# Mutating an antibody against a cysteine proteinase inhibitor

The target is a cysteine proteinase inhibitor from flowering plants (Mesangiospermae): MAEANGERPARKLGGVRDAPAGRENDLEAIELARFAIAEHNSKTNAMLEFERLVKVRQQVVAGTMHHFTVEVKEAGGAKKLYEAKVWEKVWENFKQLQSFEPVGDAAAA

Starting antibody Fv, with heavy (HC) and light (LC) chains each numbered sequentially: VH: EVKLEESGGGLVQPGGSMKLSCVASGFTFSKVAINWVRQSPEKGLEWVAEIQIYQYGDVTYYAESVKGRFTISSDKSKRSVYLQMNNLRAEDTGIYFCSLMNKNGGYWGQGTLVTVSS VL: QAVVTQESALTTSPGETVTLTCRSSTGAITTSNVVNWVQEKPDHLFTGLIGGISNRTPGVPARFSGSLIGDKAALTITGAQTDDEAIYFCALRTEFYWVFGGGTKLTVL

Predicted starting complex, target first:
Amino acid sequence: MAEANGERPARKLGGVRDAPAGRENDLEAIELARFAIAEHNSKTNAMLEFERLVKVRQQVVAGTMHHFTVEVKEAGGAKKLYEAKVWEKVWENFKQLQSFEPVGDAAAA
Amino acid sequence: EVKLEESGGGLVQPGGSMKLSCVASGFTFSKVAINWVRQSPEKGLEWVAEIQIYQYGDVTYYAESVKGRFTISSDKSKRSVYLQMNNLRAEDTGIYFCSLMNKNGGYWGQGTLVTVSS
Amino acid sequence: QAVVTQESALTTSPGETVTLTCRSSTGAITTSNVVNWVQEKPDHLFTGLIGGISNRTPGVPARFSGSLIGDKAALTITGAQTDDEAIYFCALRTEFYWVFGGGTKLTVL
């Protein structure tokens, strides 16, 4: 994954783990998902609107890698699923969108 | 005012177990990293474990010397961080501090003494 | 892996300016690093003074300041007081964890 801000990519220490059930309604998780959409829109001049947070997972890196499956509304009203990765280092108030990809070969929803 | 208060230390035999607690107040108990740090005459200050606290789930880290034996966890409703210590060794003896350290400053509790002795 | 090195002891006098330094074995400390300076007084009373490079913990007196000097982090006490006699630790954030120096014993005569 290419890094957008010039810092080295997050080094991974473990696999991706599902958050406990019901965390898709957590306001803090939704706030981070909205951040990801806003960053994507800004960088790509897109107009995606947040609809709902579908899935939340975490990964141990240098900090935390948040993995979100989000449903968005595209211009024109169509709804699509995306996978977003947000890297966060809480001790330095740092967060960064690492990737924002359509749910690719329709393997997950 | 940020406040961290440790408890749960005491005397334990090698191979034994002990659980430390840290109660936090005066800051939002989310999007923070809380650390356990221990002090001994032989090694000075030594980082032990970290928990990065999120409302939806935590991410944890451990020093190699304690990995597999110690578990850091949180209870967000009690604003508490715990350190479960198993299979304790003499070299785990020290004063254990709960600490919040970041780019804006640092806060430390008063410490709790753990003595591992036969 | 990283070793953090500090002066073992320094002596100053009331009213003087004294600077303590903190060096990393892995390379220069820069504005992209996070350092914490911590004061230890009897009986194991720890007070966080500085975070990042130069940010004072709220409530810490202005006579304590943090900076970079060359490739080292520095703590400067401007107008030292007799009750500044203490041990001062530097903690450096690596990618994954904190590394502490051995501490500097500051004597104020």

All structures and binding effects here are computed, not measured.

## Round 1: leucine in place of LC Arg93

LC Arg93, in CDR-L3, rests against the target's loop residue Trp91 (residues without HC or LC are always the target's). The mutant is predicted to bind far worse than the starting design. No reliable pose emerges, so the cause is uncertain.

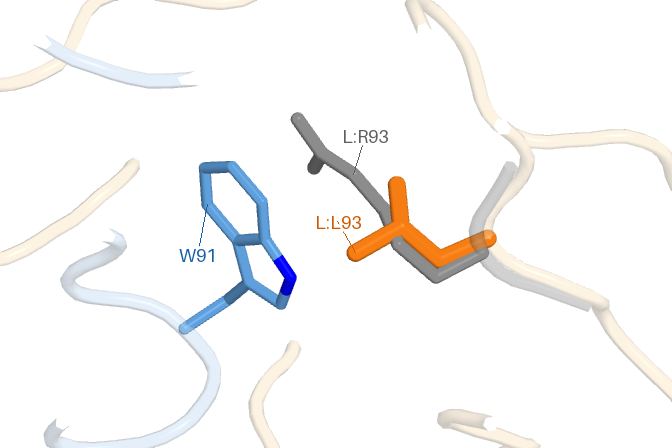
Leucine in place of LC Arg93 near Trp91, overlaid on the earlier pose, with the old side chain gray, the new orange and the target blue. The close-ups each come from a single predicted structure, whose polar contacts are dashed; the text follows the consensus of the predictions, so the two can differ.

## Round 2: glutamine in place of HC Asn102

HC Asn102, in CDR-H3, also lies against Trp91. Predicted binding is about the same, and the mutation is not kept. Glutamine only grazes the ring, and HC Lys103 loses a hydrogen bond to the Glu92 backbone, apparently at little cost.

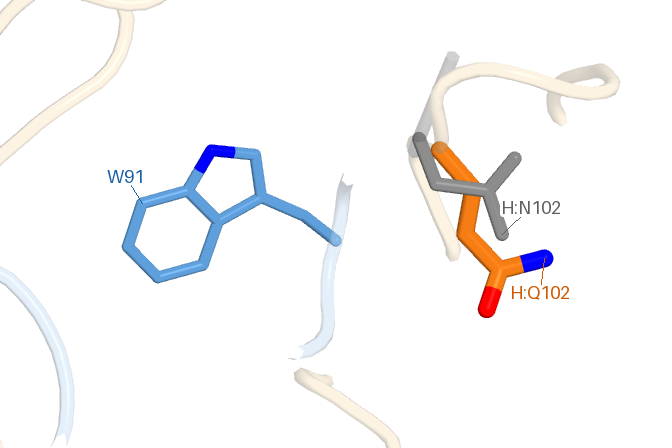
Glutamine in place of HC Asn102, beside Trp91.

## Round 3: arginine in place of HC Lys31

HC Lys31, in CDR-H1, touches Glu28 on the helix and sits near the like-charged Lys95. This mutant is predicted to bind better and becomes the working design. Arginine keeps both neighbours and adds a salt bridge to strand residue Glu88, probably thanks to its longer reach.

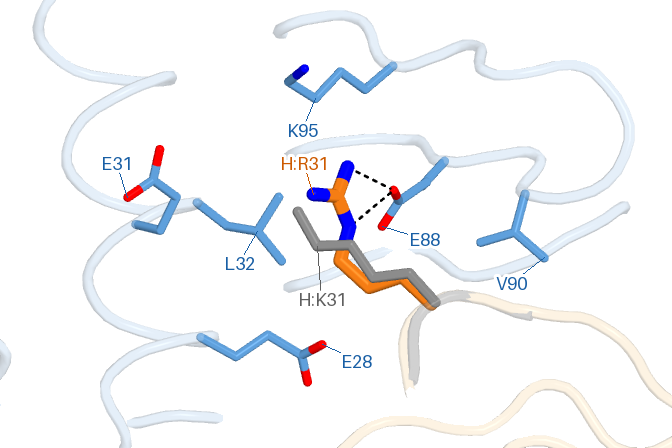
Arginine in place of HC Lys31, with Glu28, Glu88 and Lys95.

## Round 4: threonine in place of HC Val59, tryptophan in place of LC Glu95

HC Val59 contacts Val60 and Thr64, while LC Glu95 touches Ala62. Together, the mutations are predicted to bind far worse. Threonine hydrogen-bonds to Thr64 and tryptophan reaches Ala10, but HC Gln55 loses its packing on Glu28, and HC Tyr56 on Asp26. Neither mutation can be blamed alone.

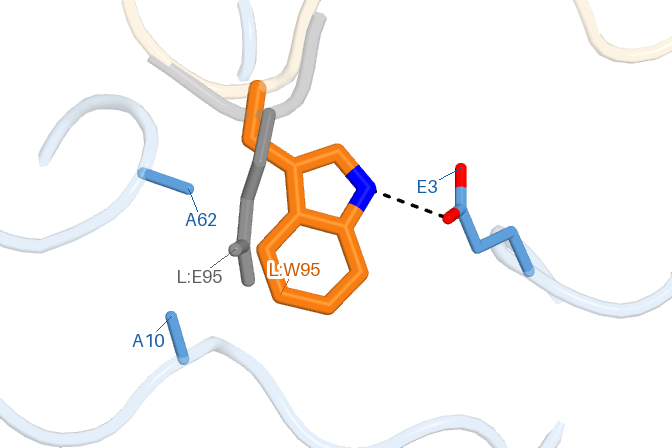
Tryptophan in place of LC Glu95, with Glu3, Ala10 and Ala62.

## Round 5: alanine in place of LC Val35

LC Val35, in CDR-L1, has no stable contact with the target. The mutant is predicted to bind about as well, and valine stays. Alanine makes no stable contact either, which likely explains the indifference.

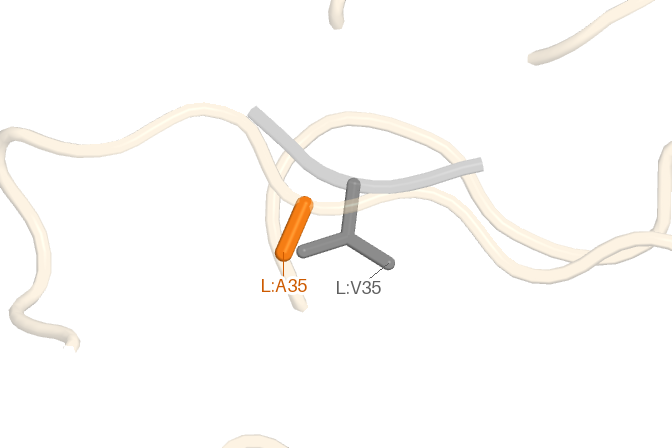
Alanine in place of LC Val35, with no target residue close enough to show.

## Round 6: arginine in place of HC Asp58

HC Asp58, in CDR-H2, makes a backbone hydrogen bond to Arg17. The prediction is far worse binding. Arginine loses that bond and merely brushes Gln58, while HC Gly57 loses its bond to Gln58 and HC Tyr54 lets go of Glu88. Reversing the charge near Arg17 may unsettle the whole CDR.

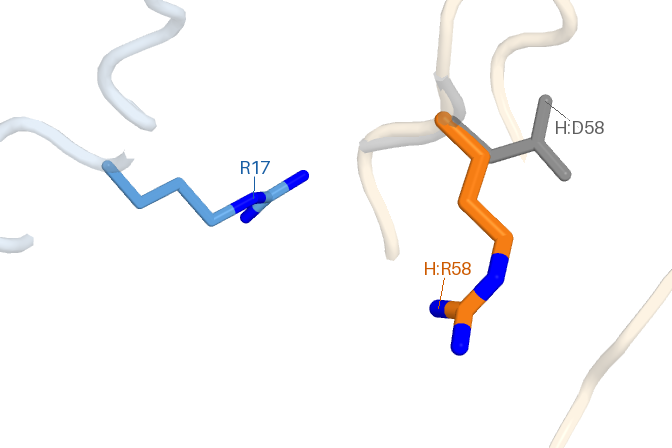
Arginine in place of HC Asp58, near Arg17.

## Round 7: tryptophan in place of HC Gln55, phenylalanine in place of HC Asn102

HC Gln55 touches Glu28 and makes backbone hydrogen bonds to it and Arg23; HC Asn102 lies against Trp91. The pair is predicted to bind better, and both join the working design.

Tryptophan keeps the Arg23 bond and spreads across Asp26, Glu28, Ala29, Leu32, His66 and Phe68, where helix meets sheet. Phenylalanine sits against Trp91, and HC Gln52 shifts from Gly63 and Thr64 to Val90 and Trp91. Burying more nonpolar surface plausibly helps, though the credit cannot be divided.

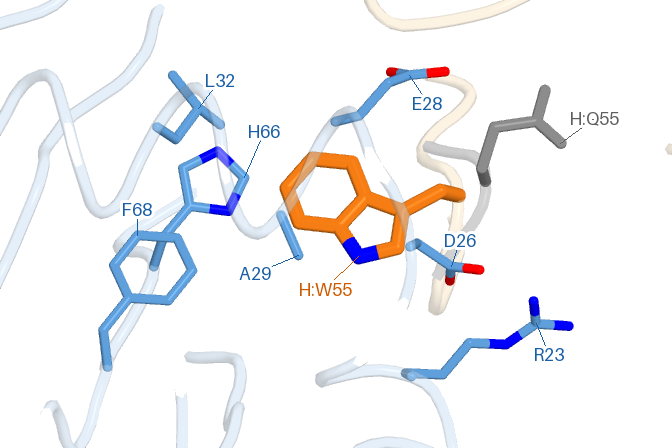
Tryptophan in place of HC Gln55, with Arg23, Glu28, Leu32, His66 and Phe68.

## Round 8: glycine in place of LC Arg93

LC Arg93 still leans on Trp91. With glycine, the antibody is predicted to bind far worse, and no dependable pose is found. Since leucine also fared badly, simply having a side chain here seems insufficient.

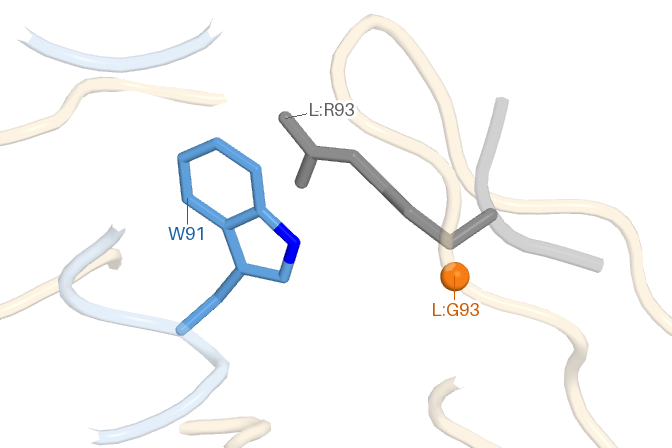
Glycine in place of LC Arg93, near Trp91.

## Round 9: methionine in place of HC Tyr54, aspartate in place of LC Arg93

HC Tyr54 covers Thr64, His66 and Val90, and LC Arg93 touches Trp91. This combination is predicted to bind far worse. Its pose is too uncertain to read. Losing the arginine could suffice, so little can be concluded about methionine.

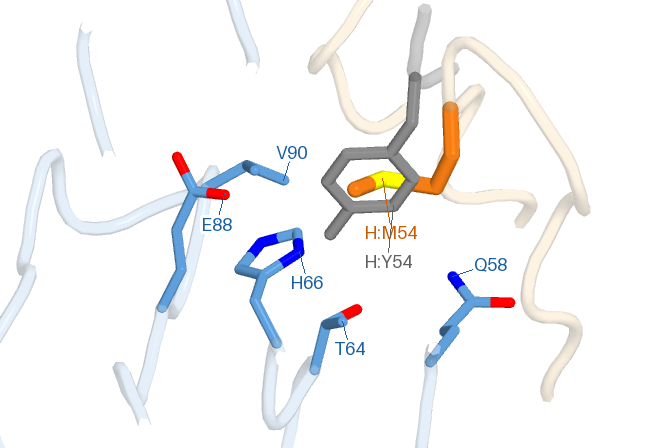
Methionine in place of HC Tyr54, with Thr64, His66 and Val90.

## Round 10: aspartate in place of LC Phe96

LC Phe96 nestles against the loop residues Arg11, Leu13 and Ala62. Far worse binding is predicted for the mutant. Aspartate gives up those contacts for a salt bridge to Arg8, and HC Tyr61 loses its hydrogen bond to the Gly63 backbone. An ion pair apparently cannot replace the aromatic packing.

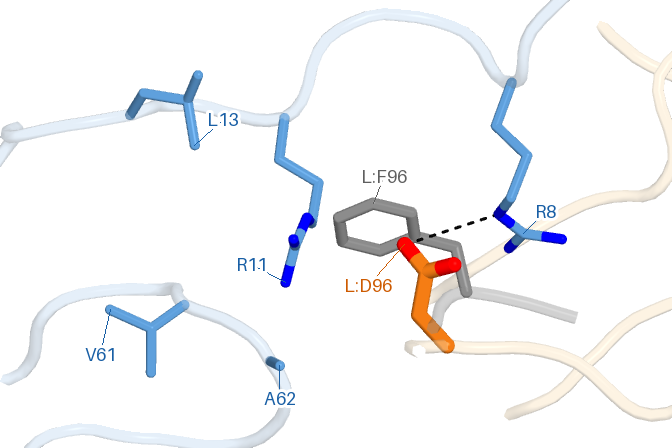
Aspartate in place of LC Phe96, with Arg8, Arg11, Leu13 and Ala62.

## Round 11: leucine in place of LC Arg93

The round 1 mutation now goes into the current working design, where LC Arg93 contacts Trp91. It is again predicted to bind far worse. This time leucine is seen touching Trp91, while HC Tyr61 loses its Gly63 bond. Contact alone seems inadequate; arginine may offer a cation–π interaction or support the CDR's shape.

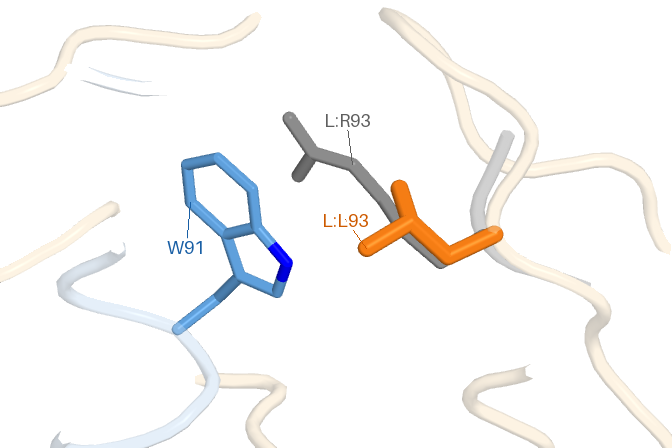
Leucine in place of LC Arg93, against Trp91.

## Round 12: phenylalanine in place of HC Tyr56

HC Tyr56 touches Ala19, Arg23, Val56 and Gln58, and both packs against and hydrogen-bonds to His66. Without its hydroxyl, the design is predicted to bind far worse. The ring keeps most neighbours, but the hydrogen bond goes and HC Trp55 loses Leu32, His66 and Phe68. The hydroxyl probably helps position both rings.

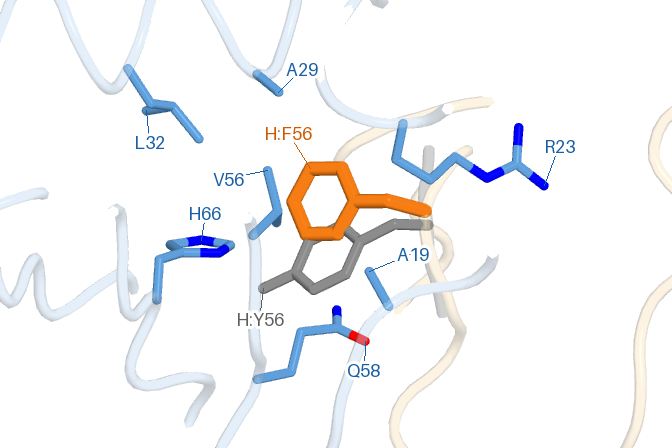
Phenylalanine in place of HC Tyr56, with Arg23, Val56, Gln58 and His66.

## Round 13: leucine in place of HC Arg31, arginine in place of HC Gly57

HC Arg31 touches Leu32 and pairs with Glu88; HC Gly57 makes a backbone hydrogen bond to Gln58. The double mutant is predicted to bind far worse. Leucine reaches Val90 but forfeits the salt bridge. The new arginine keeps the Gln58 bond and adds one to the Asp18 backbone, yet crowds the like-charged Arg17. Either change could be responsible.

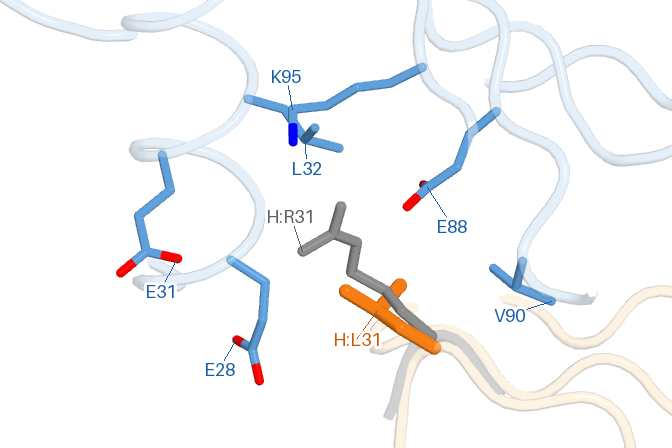
Leucine in place of HC Arg31, with Leu32, Glu88 and Val90.

## Round 14: glycine in place of HC Glu50

HC Glu50 has only a glancing contact with Trp91. Even so, glycine is predicted to bind worse. It makes no stable contact, and so small a loss hardly explains the result; the glutamate may support neighbouring antibody residues.

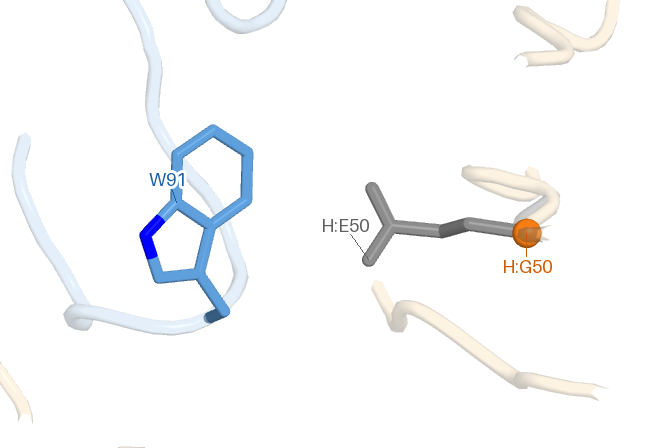
Glycine in place of HC Glu50, near Trp91.

## Round 15: isoleucine in place of HC Arg31, glutamate in place of HC Tyr54

HC Arg31 contacts Leu32 and Glu88, while HC Tyr54 lies over Thr64, His66 and Val90. The result is predicted to bind far worse, with no trustworthy pose. Removing a salt bridge and putting an acid near Glu88 could both hurt.

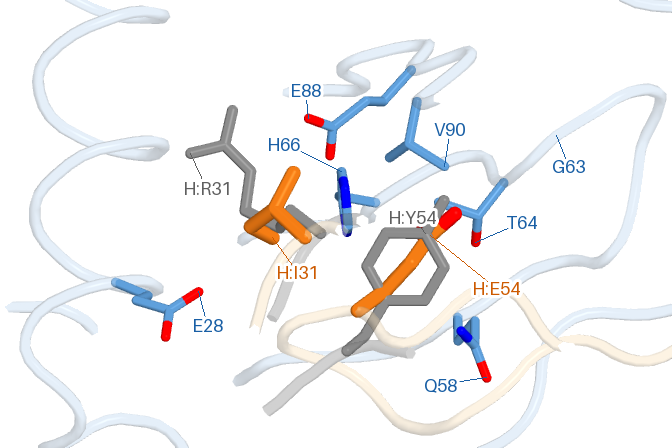
Isoleucine in place of HC Arg31 and glutamate in place of HC Tyr54, overlaid on the earlier pose with Glu28, His66 and Glu88.

## Round 16: proline in place of LC Arg93

LC Arg93 remains against Trp91. Proline is predicted to bind far worse and yields no credible pose. Like the other replacements, it lacks the long, positively charged side chain that seems to matter here.

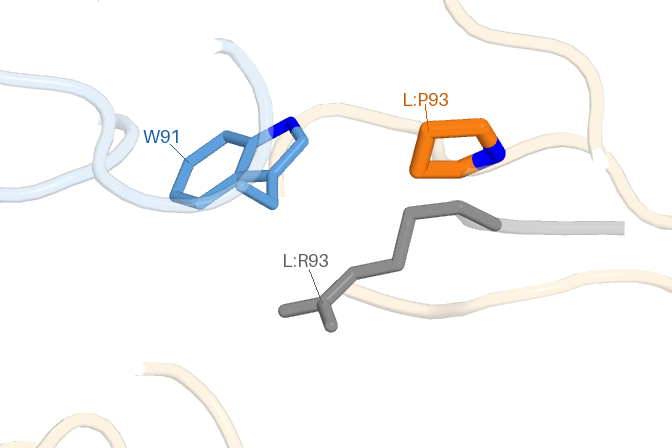
Proline in place of LC Arg93, near Trp91.

## Round 17: leucine in place of HC Gly57

HC Gly57 offers only its backbone hydrogen bond to Gln58. The mutant is predicted to bind better and becomes the working design. Leucine keeps that bond and packs against Arg17, Pro20 and Gln58, while HC Trp55 gains another hydrogen bond to Arg23. It likely fills spare room without the charge that arginine brought in round 13.

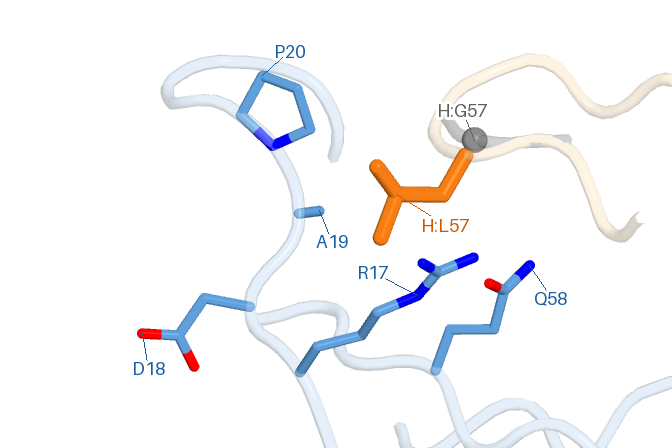
Leucine in place of HC Gly57, with Arg17, Pro20 and Gln58.

## Round 18: phenylalanine in place of HC Trp55

HC Trp55 spans the patch from Asp26 to Phe68 and hydrogen-bonds to Arg23 through both backbone and side chain. Phenylalanine is predicted to bind worse, so tryptophan stays. The smaller ring loses Phe68 and the side-chain hydrogen bond, suggesting that the indole's size and NH group matter.

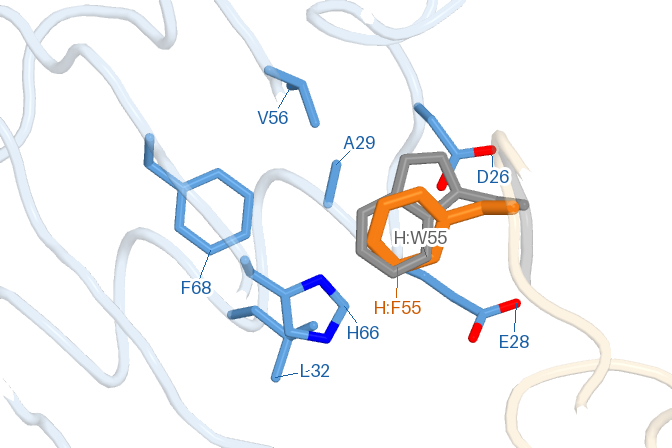
Phenylalanine in place of HC Trp55, with Leu32, His66 and Phe68.

## What this target wants from a binder

The best design comes from round 17 and is predicted to bind far better than the start. It carries HC Arg31, HC Trp55, HC Leu57 and HC Phe102: VH: EVKLEESGGGLVQPGGSMKLSCVASGFTFSRVAINWVRQSPEKGLEWVAEIQIYWYLDVTYYAESVKGRFTISSDKSKRSVYLQMNNLRAEDTGIYFCSLMFKNGGYWGQGTLVTVSS VL: QAVVTQESALTTSPGETVTLTCRSSTGAITTSNVVNWVQEKPDHLFTGLIGGISNRTPGVPARFSGSLIGDKAALTITGAQTDDEAIYFCALRTEFYWVFGGGTKLTVL

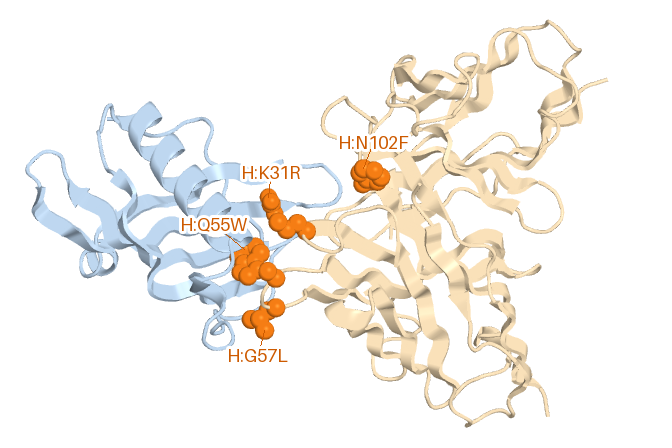
The final complex, with the target pale blue, the antibody pale orange and the mutated side chains as orange spheres.

The predictions favor an aromatic CDR-H2 against the helix and sheet: HC Trp55 reaching Leu32 and Phe68, and HC Tyr56 hydrogen-bonding to His66. HC Tyr54 lies alongside, though it was never changed alone. They also favor nonpolar HC Leu57 by Pro20, HC Asp58 near Arg17, and HC Arg31 pairing with Glu31 and Glu88.

On the target's loops, they favor LC Arg93 against Trp91 and aromatic LC Phe96 against Leu13 and Ala62. HC Phe102 also meets Trp91, but its own contribution is unresolved.

The changes to avoid, on these predictions, are replacing LC Arg93, adding positive charge near Arg17, trading aromatic packing for an acid, and trimming HC Trp55, HC Tyr56 or even the barely contacting HC Glu50.